# Fitting a helical minibinder to a HicB-like antitoxin

How does a small protein grip a helix whose face mixes tiny side chains, greasy patches and charged groups? Nonpolar surface needs a close fit, while any polar group taken out of water needs a new partner. That is the problem at this site on a HicB-like antitoxin domain-containing protein from Bacillota.

The target sequence, possibly one domain of the full protein: MQKHRFKVILEWDDNDGGYTVTVPALPGCITEGDTIQEALENIQEAIRGYLEALKLQGRPLPEKDIQLFYGEVEVSL

The starting design, an 87-residue minibinder: MSIPELLAELYRLGRKAKAGELTGDELLEITEQILALAGKMTEDEETQVGSAMIQIQRSLAGNPELAAAFSTEVTTEIIDIMKAARQ

The predicted pose of the binder on its target:
Amino acid sequence: MQKHRFKVILEWDDNDGGYTVTVPALPGCITEGDTIQEALENIQEAIRGYLEALKLQGRPLPEKDIQLFYGEVEVSL
Amino acid sequence: MSIPELLAELYRLGRKAKAGELTGDELLEITEQILALAGKMTEDEETQVGSAMIQIQRSLAGNPELAAAFSTEVTTEIIDIMKAARQ
């Protein structure tokens, strides 16, 4: 079985006390988990469902991942 | 019902399906809501709804009656209906 890699972003959600995970290459592919491990497991399942939905819709699968950069800016108020 | 509310409900029902607690009435109700919103979704929203349906369908392996009622063929037909409604 061929492995496919997707970049994911985990964000801590203070309101729910868990992680929200998004997948930049798959718009709107999102899940949650109480721990990082659970969130990563859940996003794997969400990615599989998302890719299957794309196939059933006849939409192209992503050929390239998104380049992501992290940075900070400071703003005075 | 808005699309974000539909997706939140789908994810909630997905958790119930994994716990073996999803009912046939809940599955019927969410299917009716998806169909009522057909034609009002963007293509990306249709993919998100389709993804959530497939995750529910895969979680029904321990419930043969629901798995038969919410089969791959049924989820495919619902996806086709959403696509056709968008035109």

The binder's third helix lies against the target helix carrying Ala46, Gly49, Tyr50 and Ala53, and reaches a loop at target Arg59. Its fifth helix meets target Leu56 and Gln57. Each variant is built on the running best and compared with it. Every gain, loss and tie below, like every structure, is computed rather than measured.

## A19K/A36G

What happens when binder Ala19 in helix 1 becomes lysine and Ala36 in helix 2 becomes glycine?

Prediction: The variant is predicted to bind more weakly, and its placement on the target is uncertain. Neither alanine has a steady target partner, so contacts do not explain the loss. Glycine may loosen helix 2, but its effect cannot be separated from the lysine's.

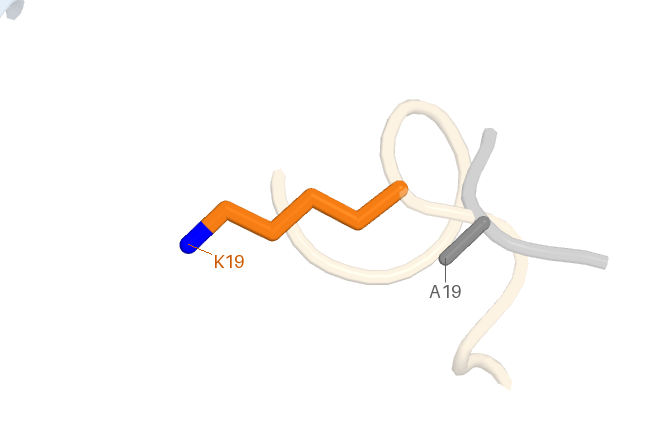
A19K has no target residue near enough to draw; close-ups show the old side chain in gray, the new in orange and target residues in blue. Each close-up shows one of several predicted models, with close polar atoms joined by dashes; the description keeps to bonds found in a majority of the models.

## I54A

How does the binder respond when Ile54 in helix 3 shrinks to alanine?

Prediction: It is predicted to bind far more weakly. Ile54 rests against target Glu52 and Ala53, whereas the alanine variant has no reliable bound structure. A lone methyl group probably cannot fill the same space.

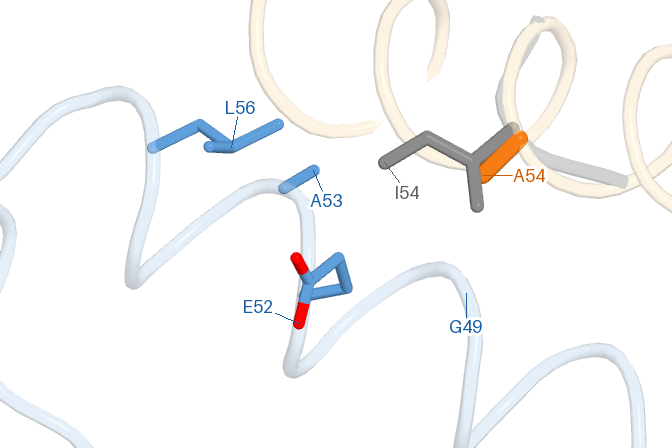
I54A, overlaid on the earlier pose, beside target Gly49, Glu52, Ala53 and Leu56.

## D44Y/T47W

What do aromatic rings do in place of binder Asp44 and Thr47, early in helix 3?

Prediction: Much weaker binding is expected. Asp44 forms a salt bridge with target Arg59, while Thr47 nestles against target Tyr50 and Leu54 and hydrogen-bonds to Gln57 and Arg59. The variant cannot be placed with confidence; lost polar pairing and crowding are both plausible causes.

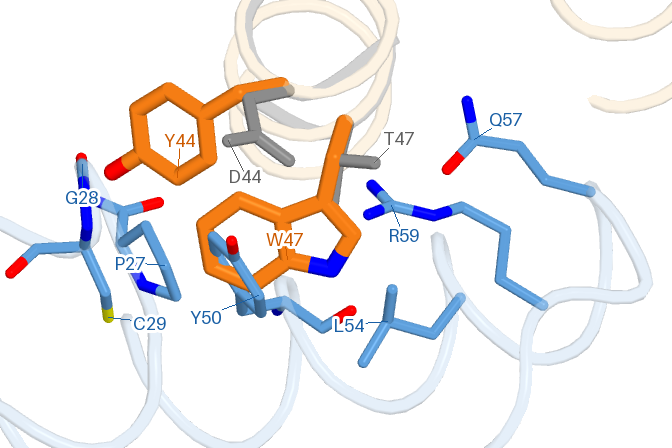
D44Y/T47W, overlaid on the earlier pose, near target Pro27, Gly28, Tyr50, Leu54, Gln57 and Arg59.

## E43P/Q55D

What if binder Glu43 becomes proline and Gln55 becomes aspartate, both in helix 3?

Prediction: This pair is predicted to bind more weakly, with no dependable pose. Glu43 holds target Arg59 through a salt bridge and a backbone hydrogen bond, and Gln55 touches target Ala46. Proline removes the charge, while aspartate is shorter than glutamine and may repel nearby target Glu45.

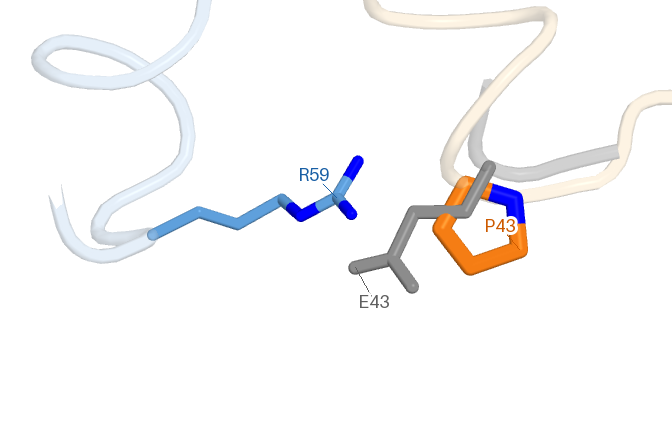
E43P beside target Arg59.

## S51A/K83R

How does alanine at binder Ser51 in helix 3 combine with arginine at Lys83 in helix 5?

Prediction: Together they give a design expected to bind more weakly. Ser51 hydrogen-bonds to the target backbone at Ala46 and Tyr50, and Lys83 does so at Gln57. The variant's geometry is unresolved, and neither substitution can be blamed individually.

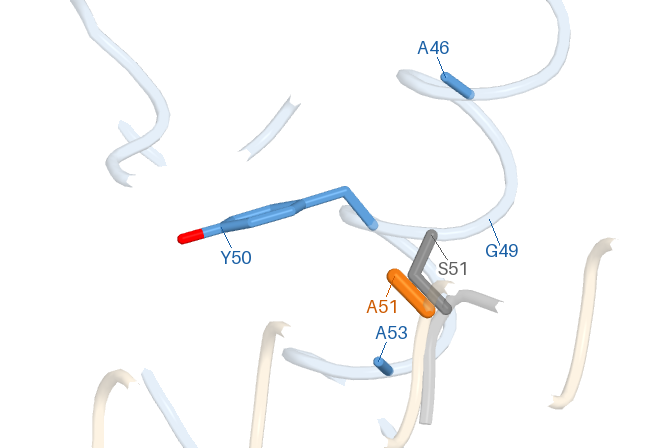
S51A among target Ala46, Gly49, Tyr50 and Ala53.

## I79V

What follows from trimming binder Ile79 in helix 5 to valine?

Prediction: Computed binding is about the same, so the starting design remains the running best. Isoleucine touches target Leu56, and valine touches both Leu56 and Gln57. The smaller branched side chain apparently covers this patch about as well.

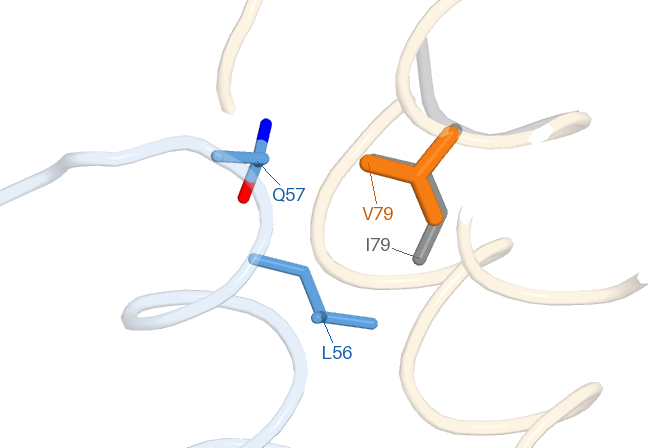
I79V next to target Leu56 and Gln57.

## E43K/E46D

What happens when binder Glu43 becomes lysine and its helix 3 neighbor Glu46 becomes aspartate?

Prediction: The variant is predicted to bind more weakly, and where it sits is unclear. Glu43 pairs with target Arg59, while Glu46 only grazes target Gln57. A positive lysine facing a positive arginine is a likely cost, though the shorter acid could also contribute.

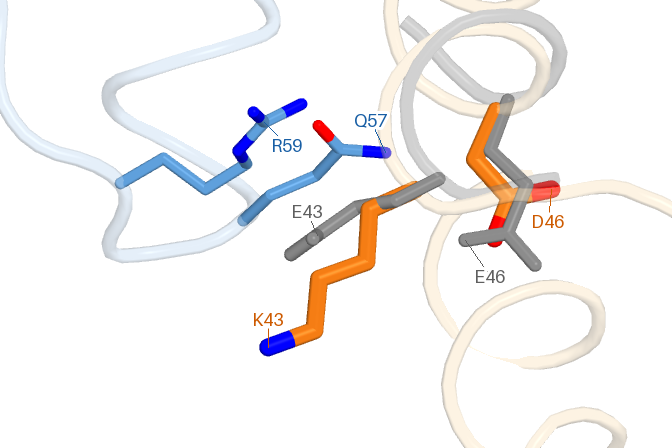
E43K/E46D near target Gln57 and Arg59.

## R58Y/S59R

Farther along helix 3, what comes of changing binder Arg58 to tyrosine and Ser59 to arginine?

Prediction: The design is predicted to bind more tightly and becomes the running best. Before, Arg58 only brushes target Arg48, Gly49 and Glu52, and Ser59 has no steady partner. Now Tyr58 lies across target Glu45, Arg48 and Gly49 and hydrogen-bonds to Glu52, while binder Arg59 forms a salt bridge with target Glu45.

Elsewhere, binder Lys18 gains a hydrogen bond to target Asn42, and binder Ile54 reaches target Gly49. The ring probably suits the open surface over that glycine, and the arginine complements an acid, but the credit belongs to the pair.

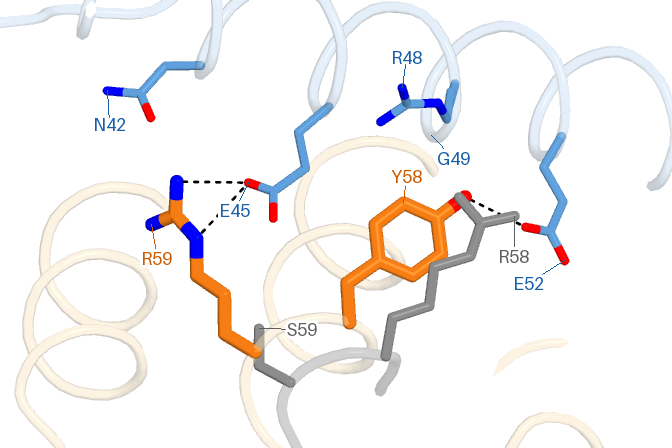
R58Y/S59R with target Asn42, Glu45, Arg48, Gly49 and Glu52.

## S51A

On this background, what does alanine at binder Ser51 do by itself?

Prediction: Tighter binding is expected, and the substitution is carried forward. Ala51 gives up serine's hydrogen bond to the backbone of target Tyr50 but stays against that residue. Binder Gln55 also gains packing and a hydrogen bond with target Glu45.

Alanine favors helices and is cheaper to bury than serine, which may outweigh the lost bond. The earlier S51A/K83R result could therefore reflect Arg83 or the different background.

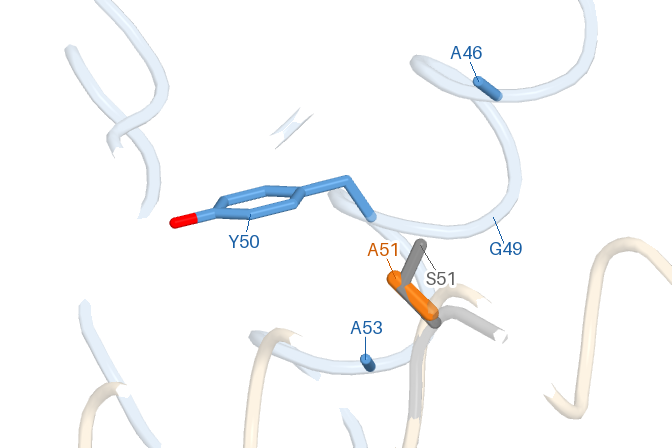
S51A facing target Ala46, Gly49, Tyr50 and Ala53.

## I54Q

How does glutamine fare in place of binder Ile54?

Prediction: This variant is predicted to bind far more weakly. Isoleucine covers target Gly49, Glu52 and Ala53; with glutamine, no trustworthy complex emerges. Taken with I54A, this suggests that the position needs both bulk and nonpolar character.

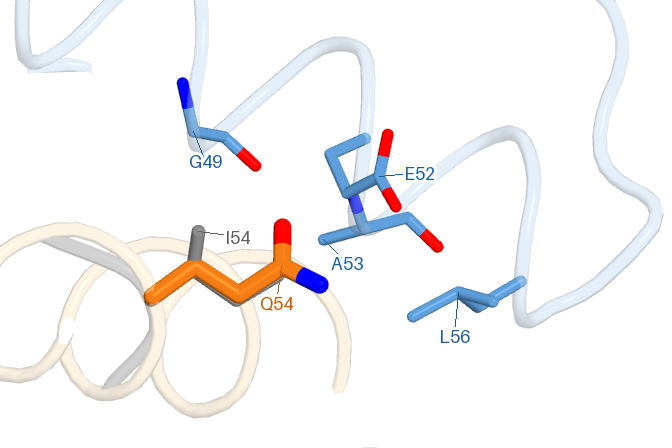
I54Q, overlaid on the earlier pose, near target Gly49, Glu52, Ala53 and Leu56.

## D80Y

What if binder Asp80 in helix 5 becomes tyrosine?

Prediction: Modelled binding is essentially unchanged, and Asp80 stays. Aspartate hardly reaches target Leu56, whereas tyrosine leans on it. Binder Thr76 also meets Leu56, and binder Lys83 settles against target Gln57. These added contacts bring no clear benefit, perhaps because they lie at the interface's edge.

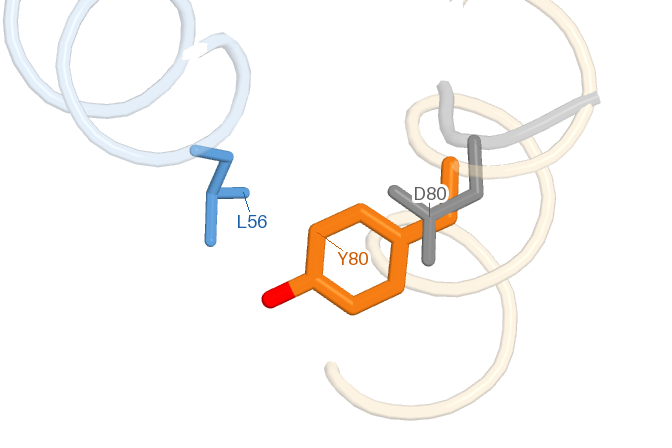
D80Y beside target Leu56.

## D44E/Y58H

What is the effect of glutamate at binder Asp44 together with histidine at Tyr58?

Prediction: The design is expected to bind far more weakly. Glu44 touches target Pro27 in place of aspartate's salt bridge with target Arg59. His58 merely skims target Glu45, losing tyrosine's packing on Glu45, Arg48 and Gly49 and its hydrogen bond to the Arg48 backbone. Either loss could matter: keeping a charge or a ring does not guarantee the same geometry.

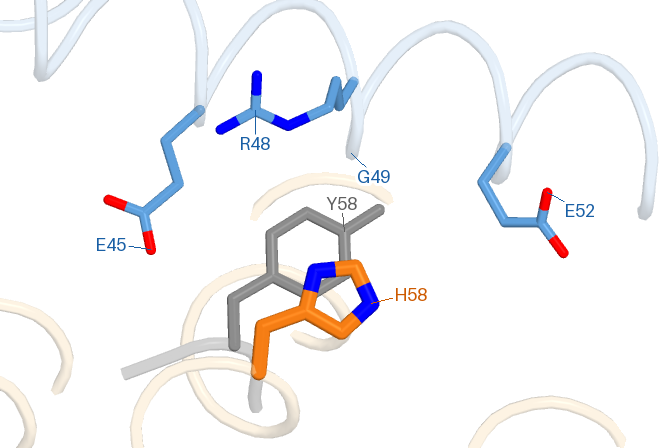
Y58H with target Glu45, Arg48, Gly49 and Glu52.

## E43T/Q55M

How do threonine at binder Glu43 and methionine at Gln55 perform?

Prediction: Far weaker binding is predicted. Thr43 keeps the packing and backbone hydrogen bond with target Arg59 but cannot form the salt bridge. Met55 still lies against target Glu45 and Ala46, without glutamine's hydrogen bond to Glu45. Since packing survives at both positions, the missing polar interactions are the likely cause.

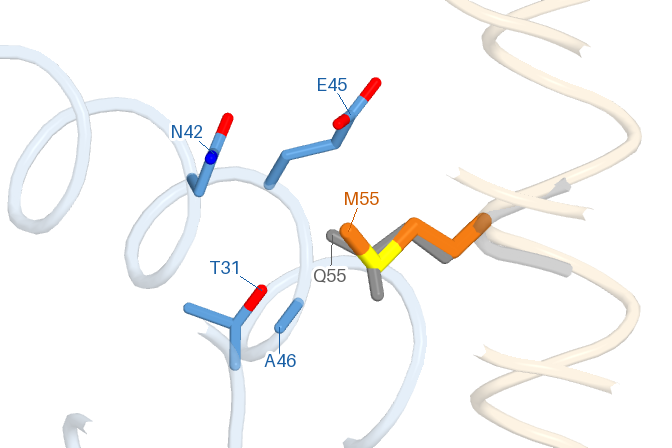
Q55M near target Thr31, Asn42, Glu45 and Ala46.

## E43F/D80H

What happens with phenylalanine at binder Glu43 and histidine at Asp80?

Prediction: The variant is predicted to bind more weakly. Phe43 retains the packing and backbone hydrogen bond with target Arg59 but loses the salt bridge, and His80, like aspartate, scarcely meets target Leu56. New contacts from binder Glu46 and Lys83 to target Gln57 apparently do not compensate. Every replacement of Glu43 so far accompanies a loss, suggesting that its charge matters, although none is tested alone.

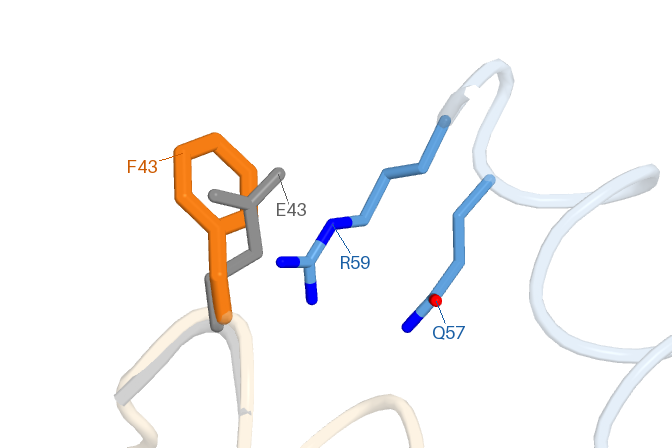
E43F beside target Gln57 and Arg59.

## Q57R/I79L

What results when binder Gln57 in helix 3 becomes arginine and Ile79 becomes leucine?

Prediction: This design is predicted to bind more tightly and takes over as the running best. Binder Gln57 has no steady partner, but Arg57 forms a salt bridge with target Glu52. Leu79 keeps isoleucine's contact with target Leu56 and also touches target Gln57.

Binder Tyr58 gains a hydrogen bond to target Glu52, and binder Thr72 and Thr75 close on target Leu56, while binder Lys83 loses its bond to the backbone of target Gln57. The salt bridge is an appealing explanation, since valine at 79 touches the same residues as leucine without a gain, but neither substitution is isolated.

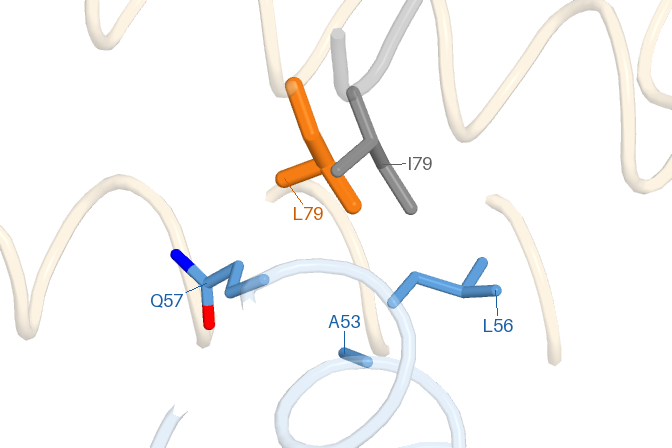
I79L with target Ala53, Leu56 and Gln57.

## Q48I/I54Y

How does helix 3 take isoleucine at binder Gln48 and tyrosine at Ile54?

Prediction: The variant is expected to bind far more weakly. Position 48 touches target Gly28 either way. Tyr54 keeps target Gly49 and Glu52 but trades Ala53 for Arg48. Binder Arg57 loses its salt bridge with target Glu52, and binder Tyr58 loses its hold on target Arg48, although binder Tyr11 gains a hydrogen bond to target Glu32. The large ring may displace its neighbors, but Ile48 could share the blame.

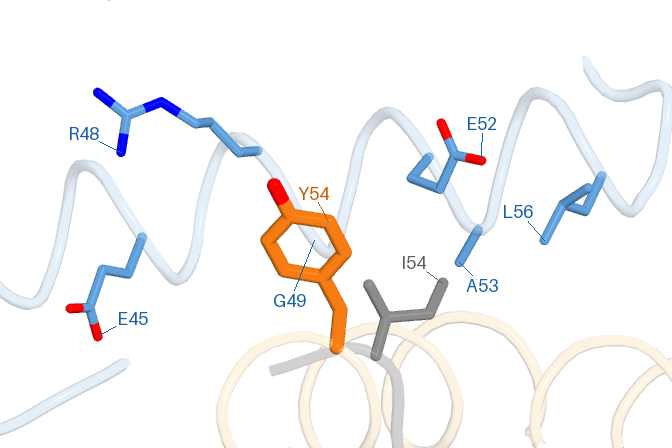
I54Y among target Glu45, Arg48, Gly49, Glu52, Ala53 and Leu56.

## S51A/Q57R/R58Y/S59R/I79L

The best design overall combines these substitutions. It is predicted to bind far more tightly than the start, with a confidently modelled interface.

Its sequence: MSIPELLAELYRLGRKAKAGELTGDELLEITEQILALAGKMTEDEETQVGAAMIQIRYRLAGNPELAAAFSTEVTTEILDIMKAARQ

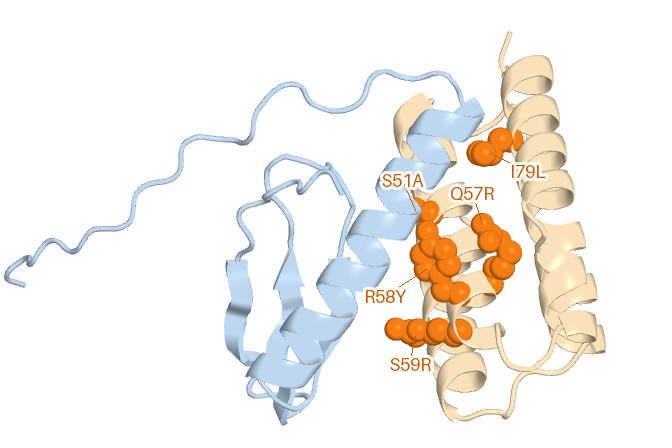
The final complex, with the target in pale blue, the binder in pale orange and side chains that differ from the start as orange spheres.

## What this target wants

At the center, the predictions favor a close nonpolar fit from binder helix 3: a small alanine at 51 against target Tyr50, and isoleucine at 54 over target Gly49, Glu52 and Ala53. Beside them, tyrosine at 58 offers a ring to cover target Arg48 and Gly49, plus hydrogen bonding. On helix 5, an aliphatic side chain at 79 covers target Leu56, with some latitude in shape.

Around that center, they favor partners for the target's charges. Binder Glu43, Asp44 and Thr47 gather around target Arg59, binder Gln55 and Arg59 engage target Glu45, and binder Arg57 pairs with target Glu52. Support for these comes from paired substitutions, so their individual weights are uncertain.

The clearest thing to avoid is a small or polar residue at binder position 54. With less certainty about each substitution, the predictions also disfavor large rings at 44, 47 or 54, removing the acid at 43, lengthening the acid at 44, giving up the amide at 55 and shrinking the ring at 58.